Student: What is the target, and where is the binder meant to sit on it?

Tutor: It is a head-tail adaptor protein from Cyclobacteriaceae, possibly just one domain of it. The site spans strands and neighbouring loops, and it mixes hydrophobic side chains with charged ones, mostly acidic.

Student: Here is the target sequence: MNVGGFDRLVRIEEVSITRNSYGEEVIEWVEVETVFAEKYDKLNRESFQANQLVASTSTVFTMYFLDGVTERMRLVDLDTNVIYQIEGIKEVGYREGLQLLTFTKDRFSNE

And here is the starting design, a minibinder of 65 residues: SDEEIERELQSLIRMVVELKERGEPLFPEEVMRRLYRLMEAIMRSDSVVLSSIFMHLLRWMMRNQ

Backbone model:
């Protein structure tokens, strides 16, 4: 069957600093790019041993190459609204794709 | 040009995402017009990558309607 595809729409965001009507700095997350990506959840060996899967679960997003993505940015999966922090970035091929190693602390939304 | 097509595709994605976030229909007349123009531009460009992204967008929209 198909191995999977770029079927997840994700929004890459960065921090932006603006000033409000009082002259105070306001920090907000703004869109850098919204792209289709493949999403793959990796089970971390350490979290399984502790029976605490959530804290160590990594998610890899694969997308077409995009300049300017940094580890200070985050991803939002627009099907689930889950927020992922970028931990690592790997180029795939020669400027063909990116793999973003990400994580989230909260796999269950009952916090 | 392919750059122009990419910008329009990105703009349309943003609009459709906002519609979904508001719980509004994803295929209003404005979106339909922009999809049609975009499809025509992509067909003229013969870009496999842009065609793939366009098809993924349509599938996402149908899934999230």
């Amino acid at each position: 069957m198909n191995v999977g595809g770029f079927d997840r729409l994700v929004r890459i965001e960065e921090v932006s600093i603006t000033r409000n009507s009082y002259g105070e700095e306001v920090i907000e997350w703004v869109e850098v790019e919204t792209v289709f990506a493949e999403k793959y959840d990796k089970l971390n060996r350490e979290s399984f041993q502790a029976n605490q899967l959530v804290a160590s679960t990594s998610t890899v997003f694969t997308m077409y190459f995009l300049d300017g993505v940094t580890e200070r940015m985050r991803l939002v999966d627009l099907d689930t609204n889950v927020i992922y922090q970028i931990e690592g970035i790997k180029e795939v091929g020669y400027r063909e794709g990116l793999q973003l190693l990400t994580f989230t602390k909260d796999r269950f939304s009952n916090e | 040009s392919d750059e122009e097509i990419e910008r329009e595709l990105q703009s349309l994605i943003r609009m459709v995402v906002e519609l979904k976030e508001r719980g509004e229909p994803l295929f209003p007349e404005e979106v339909m017009r922009r999809l049609y123009r975009l499809m025509e531009a992509i067909m003229r460009s013969d870009s496999v990558v842009l065609s793939s992204i366009f098809m993924h967008l349509l599938r996402w929209m149908m899934r999230n309607q």

How is each mutant judged?

Tutor: Nothing is measured in a lab; every structure and every effect is a computed prediction. Each mutant is made from the best design so far, the incumbent, and compared with it. In the starting model, the binder's helix 1 meets target residues L9, R11, E31, T34 and L78, while helix 3 meets F6, D7, L9, F36, Y64 and D79.

Student: The binder's Q10, in helix 1, hydrogen-bonds to the backbone of target T34. Is predicted binding preserved, improved or reduced following Q10S?

Tutor: Reduced, by a large margin. The mutant has no reliable placement on the target, so there are no new contacts to describe. Serine can also form hydrogen bonds, but it is probably too short to reach that strand.

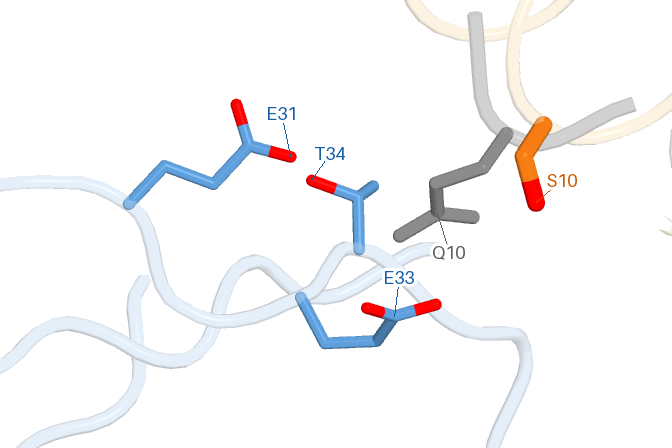
Q10S beside target E31, E33 and T34, with the old side chain in gray, the new one in orange and the target's residues in blue. In every panel, a dashed line is a polar contact in that particular model; some don't hold up in repeat predictions, and the text doesn't count them.

Student: In helix 3, the binder's R63 hydrogen-bonds to the backbone of target D7 and forms a salt bridge with target D79. Does R63N gain or lose predicted affinity?

Tutor: It loses a great deal, and its position on the target becomes uncertain. Asparagine is neutral and much shorter than arginine, so it cannot keep the salt bridge and likely falls short of the backbone too.

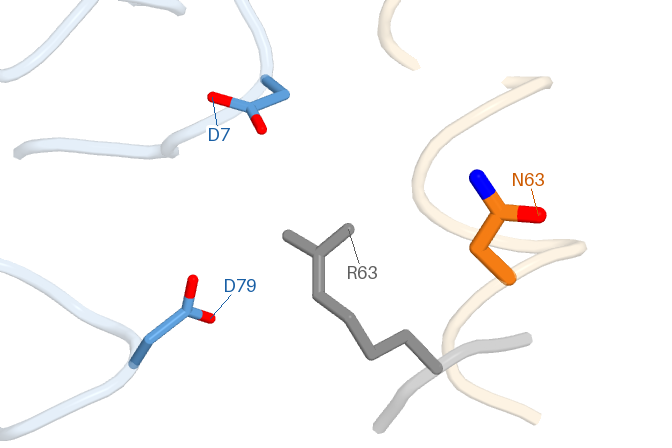
The R63N replacement with target D7 and D79.

Student: The binder's R14, in helix 1, makes a salt bridge with target E31. How is R14E expected to bind compared with the incumbent?

Tutor: Far more weakly, with no trustworthy model of the complex. Reversing the charge puts one carboxylate near another, which plausibly turns attraction into repulsion.

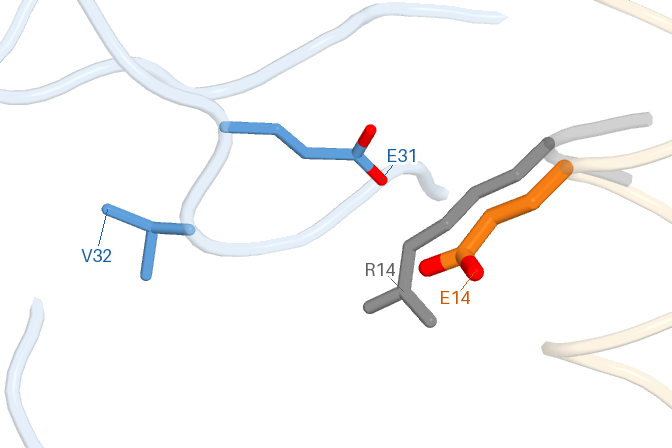
The R14E replacement with target E31 and V32.

Student: R63P puts proline in place of the binder arginine that touches target D7 and D79. Does predicted binding survive intact?

Tutor: No, it weakens sharply, and no bound arrangement is convincing. Proline offers neither arginine's charge nor its hydrogen-bond donors. It may also disturb the helix, although the loss with asparagine suggests that removing arginine is explanation enough.

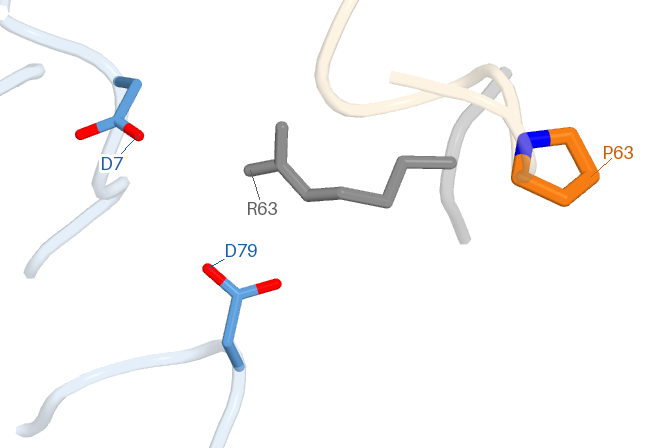
R63P laid onto the earlier design's pose, with target D7 and D79.

Student: The binder's V17, in helix 1, rests against target L78. Is modelled binding preserved, improved or reduced following V17A?

Tutor: Improved, and this mutant becomes the incumbent. A17 only grazes target L9 and L78, but contacts shift elsewhere. The binder's I13 now reaches target F36, its R14 adds a salt bridge with target E33, and its S52 hydrogen-bonds to target Y64, while its N64 loses a hydrogen bond to target D79. One reading is that trimming the branched valine lets helix 1 settle into a better fit against the strands.

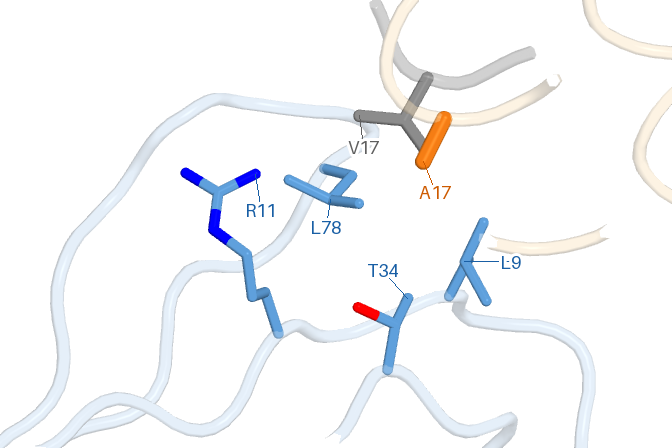
The V17A replacement with target L9, R11, T34 and L78.

Student: With A17 carried forward, the binder's I13 in helix 1 nestles against target L9, T34 and F36. Does I13Q gain or lose predicted affinity?

Tutor: It loses heavily, and its contacts cannot be assigned with confidence. Glutamine brings a polar amide to a largely hydrophobic spot, where it would probably give up water without finding good hydrogen-bond partners.

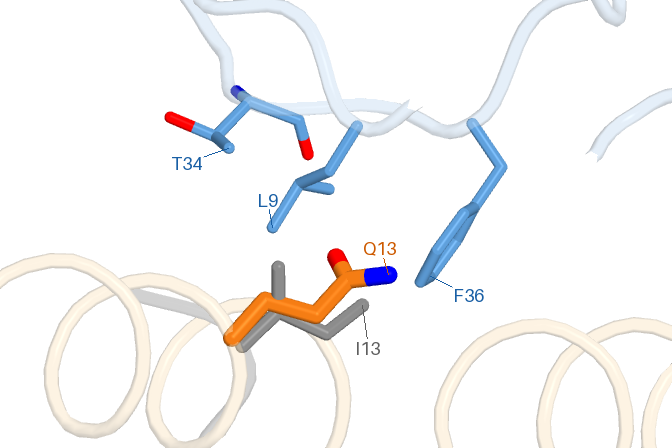
I13Q laid onto the earlier design's pose, with target L9, T34 and F36.

Student: The binder's R63 still links the backbone of target D7 with target D79. How does R63Q compare with the incumbent?

Tutor: It is predicted to bind much more weakly, without a dependable placement. Glutamine is longer than asparagine and comfortable in a helix, yet that does not help. The position seems to need arginine's positive charge, its reach, or both.

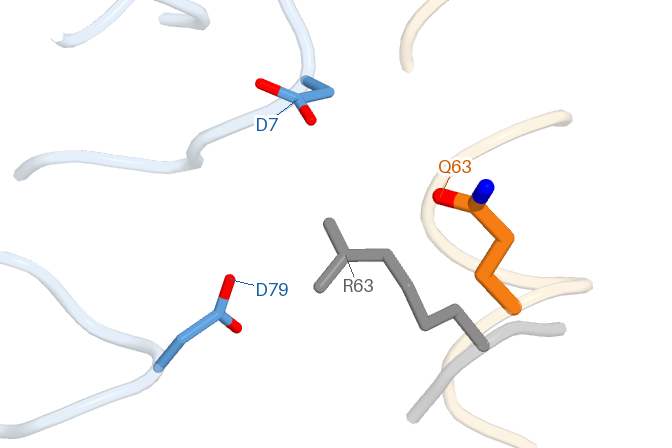
The R63Q replacement with target D7 and D79.

Student: The binder's N64, near the end of helix 3, now only brushes target D79. Does predicted binding survive N64R intact?

Tutor: No, it weakens, though less severely than in the earlier losses, and the bound arrangement is uncertain. An arginine near an aspartate looks attractive on paper, and the contacts do not explain this result.

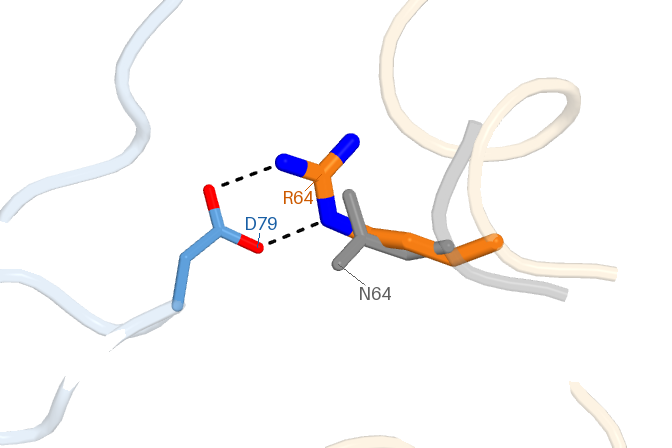
The N64R replacement with target D79.

Student: In the incumbent, R14 lies against target E31 and forms salt bridges with both E31 and E33. Is computed binding preserved, improved or reduced following R14D?

Tutor: Greatly reduced, and no credible complex emerges. Like glutamate at this position, aspartate removes the positive charge and presumably faces the target's acidic side chains with a negative one.

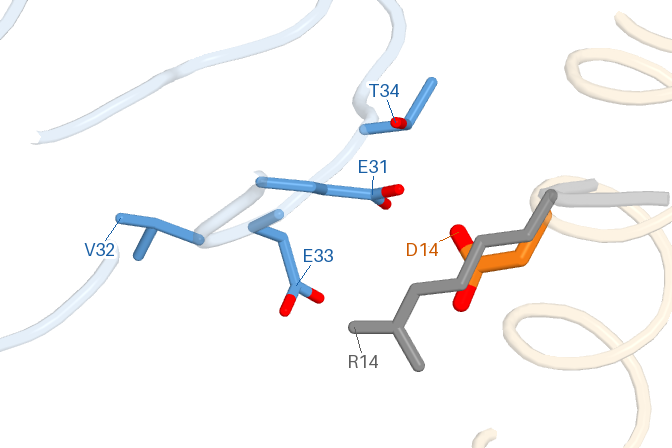
The R14D replacement with target E31, V32, E33 and T34.

Student: I13L changes the binder isoleucine that sits against target L9, T34 and F36 into its isomer. Does this mutant gain or lose predicted affinity?

Tutor: It loses a lot, and the prediction cannot place it securely. Leucine is about as large and as hydrophobic as isoleucine, but it branches one carbon farther from the backbone. Taken with I13Q, this suggests that the spot selects for shape as well as hydrophobicity.

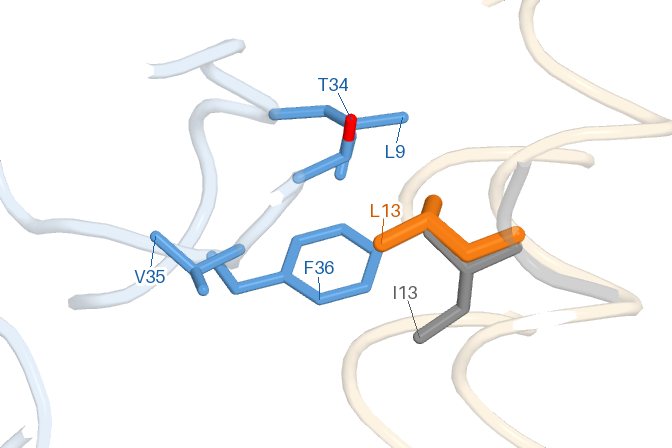
I13L laid onto the earlier design's pose, with target L9, T34, V35 and F36.

Student: The binder's L57, in helix 3, leans on target F36. How is L57E expected to bind compared with the incumbent?

Tutor: Far more weakly, with no reliable picture of its contacts. The likely cost is trading a nonpolar contact for a carboxylate, which is hard to strip of water and gains little from a phenylalanine ring.

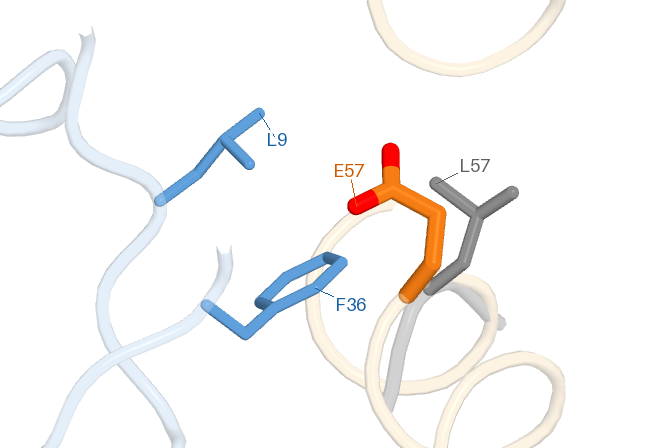
L57E laid onto the earlier design's pose, with target L9 and F36.

Student: R14A leaves a methyl group where the binder's arginine pairs with target E31 and E33. Does modelled binding survive intact?

Tutor: No, it falls steeply, and the placement is again doubtful. Alanine adds no negative charge and suits a helix, so repulsion alone cannot account for the losses at this position. What all three replacements share is the removal of arginine, which points to its salt bridges as important.

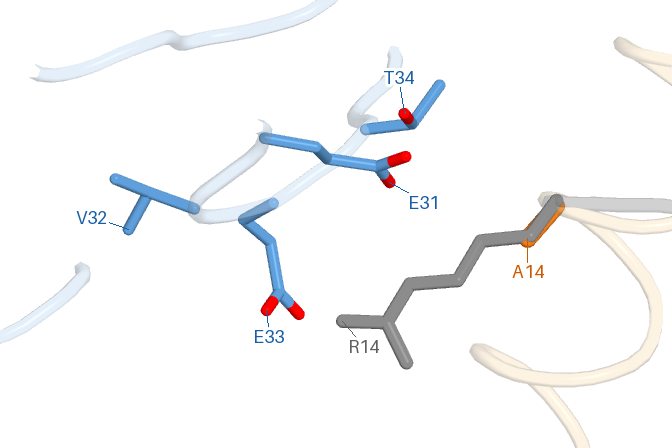
The R14A replacement with target E31, V32, E33 and T34.

Student: The binder's H56, in helix 3, hydrogen-bonds to the backbones of target V3 and F6 and touches target G4, F6 and F36. Is predicted binding preserved, improved or reduced following H56M?

Tutor: Improved, by a large margin, making this the new incumbent. M56 fits against target V3, F6 and F36. The histidine's hydrogen bonds disappear, as does the one from binder S52 to target Y64. A flexible, nonpolar methionine probably matches this cluster of valine and phenylalanines well enough to outweigh them, since polar groups must shed water before they can bond across an interface.

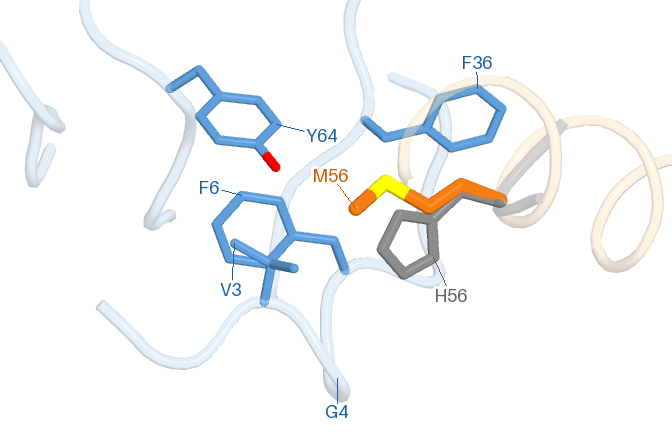
The H56M replacement with target V3, G4, F6, F36 and Y64.

Student: The incumbent now carries A17 and M56, and its I53 in helix 3 rests on target Y64. Does I53T gain or lose predicted affinity?

Tutor: Neither; it is about unchanged, and the incumbent keeps I53. The smaller, more polar threonine makes only glancing contact with target F36 and Y64. Close packing from this position apparently contributes little.

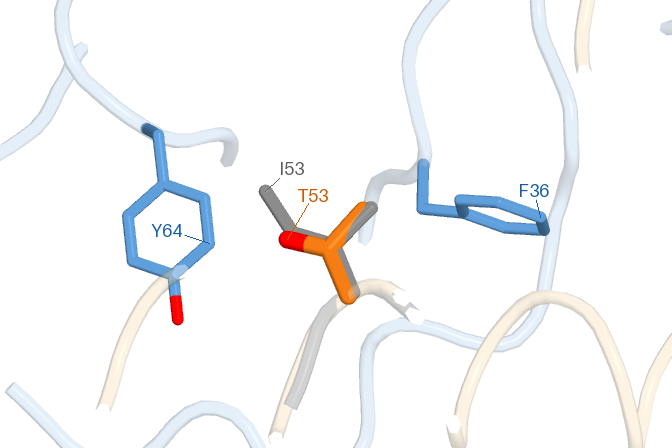
The I53T replacement with target F36 and Y64.

Student: The binder's N64 still just skims target D79. How does N64L compare with the incumbent?

Tutor: It is predicted to bind about as well, and it is not carried forward. L64 skims target D79 too, and binder Q10 loses a packing contact with target E33. Position 64 seems to add little directly, although the loss with N64R in the earlier incumbent warns against assuming that anything fits there.

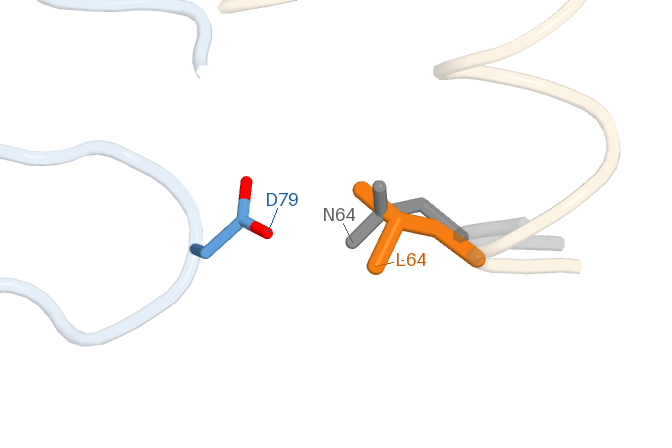
The N64L replacement with target D79.

Student: L57V puts valine where the binder's leucine meets target F36. Does predicted binding survive intact?

Tutor: No, it weakens greatly, leaving no well-defined complex. Valine is nonpolar, but it is shorter and less favorable in a helix, so it may miss the ring or unsettle helix 3. Together with L57E, this suggests that both leucine's shape and its hydrophobicity matter.

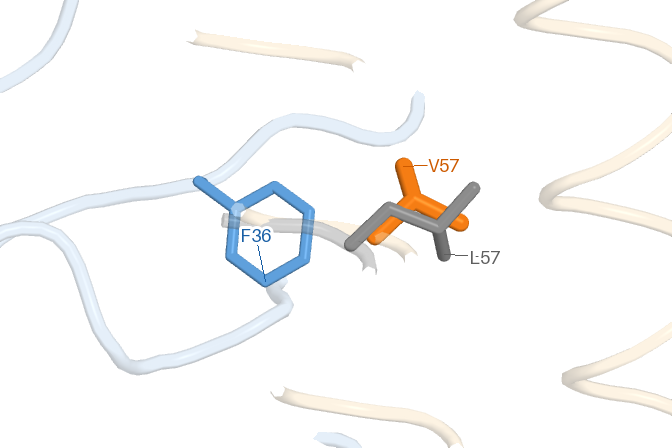
The L57V replacement with target F36.

Student: Which design comes out best overall?

Tutor: The one carrying V17A and H56M. It is predicted to bind far better than the start, and its interface is modelled with confidence. Its sequence is: SDEEIERELQSLIRMVAELKERGEPLFPEEVMRRLYRLMEAIMRSDSVVLSSIFMMLLRWMMRNQ

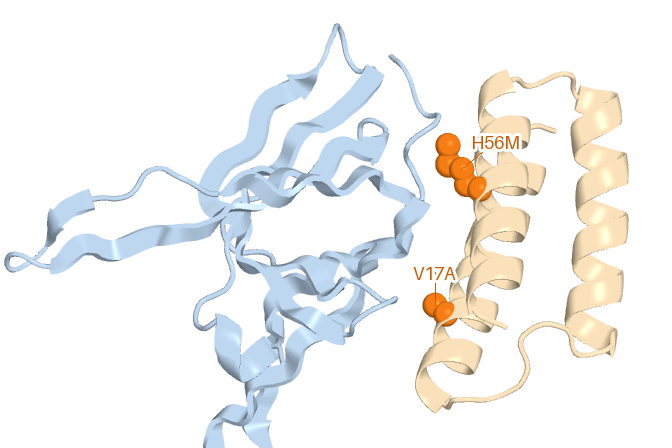
The whole final complex, with the target in pale blue, the binder in pale orange and the side chains changed by V17A and H56M as orange spheres.

Student: So what does this target want from a binder?

Tutor: The predictions favor a closely fitted hydrophobic patch around target F36, supported by arginines that face acidic residues. On the binder, that means isoleucine at 13, methionine at 56 and leucine at 57, with R14 pairing with target E31 and E33, and R63 reaching target D79 and the backbone of D7. They also favor glutamine at 10 for the backbone of target T34, and alanine over valine at 17.

In the final model, binder W60 also contacts target L9, F36 and D79, binder K20 hydrogen-bonds to the backbone of target L78, and binder E21 pairs with target R11, but no mutant tests those positions. Threonine at 53 and leucine at 64 are tolerated without clear benefit.

The predictions argue against giving up R14 or R63, shortening Q10 to serine, adding arginine at 64, or putting polar side chains at 13 and 57. At those two hydrophobic positions, even the conservative replacements I13L and L57V carry a large predicted cost.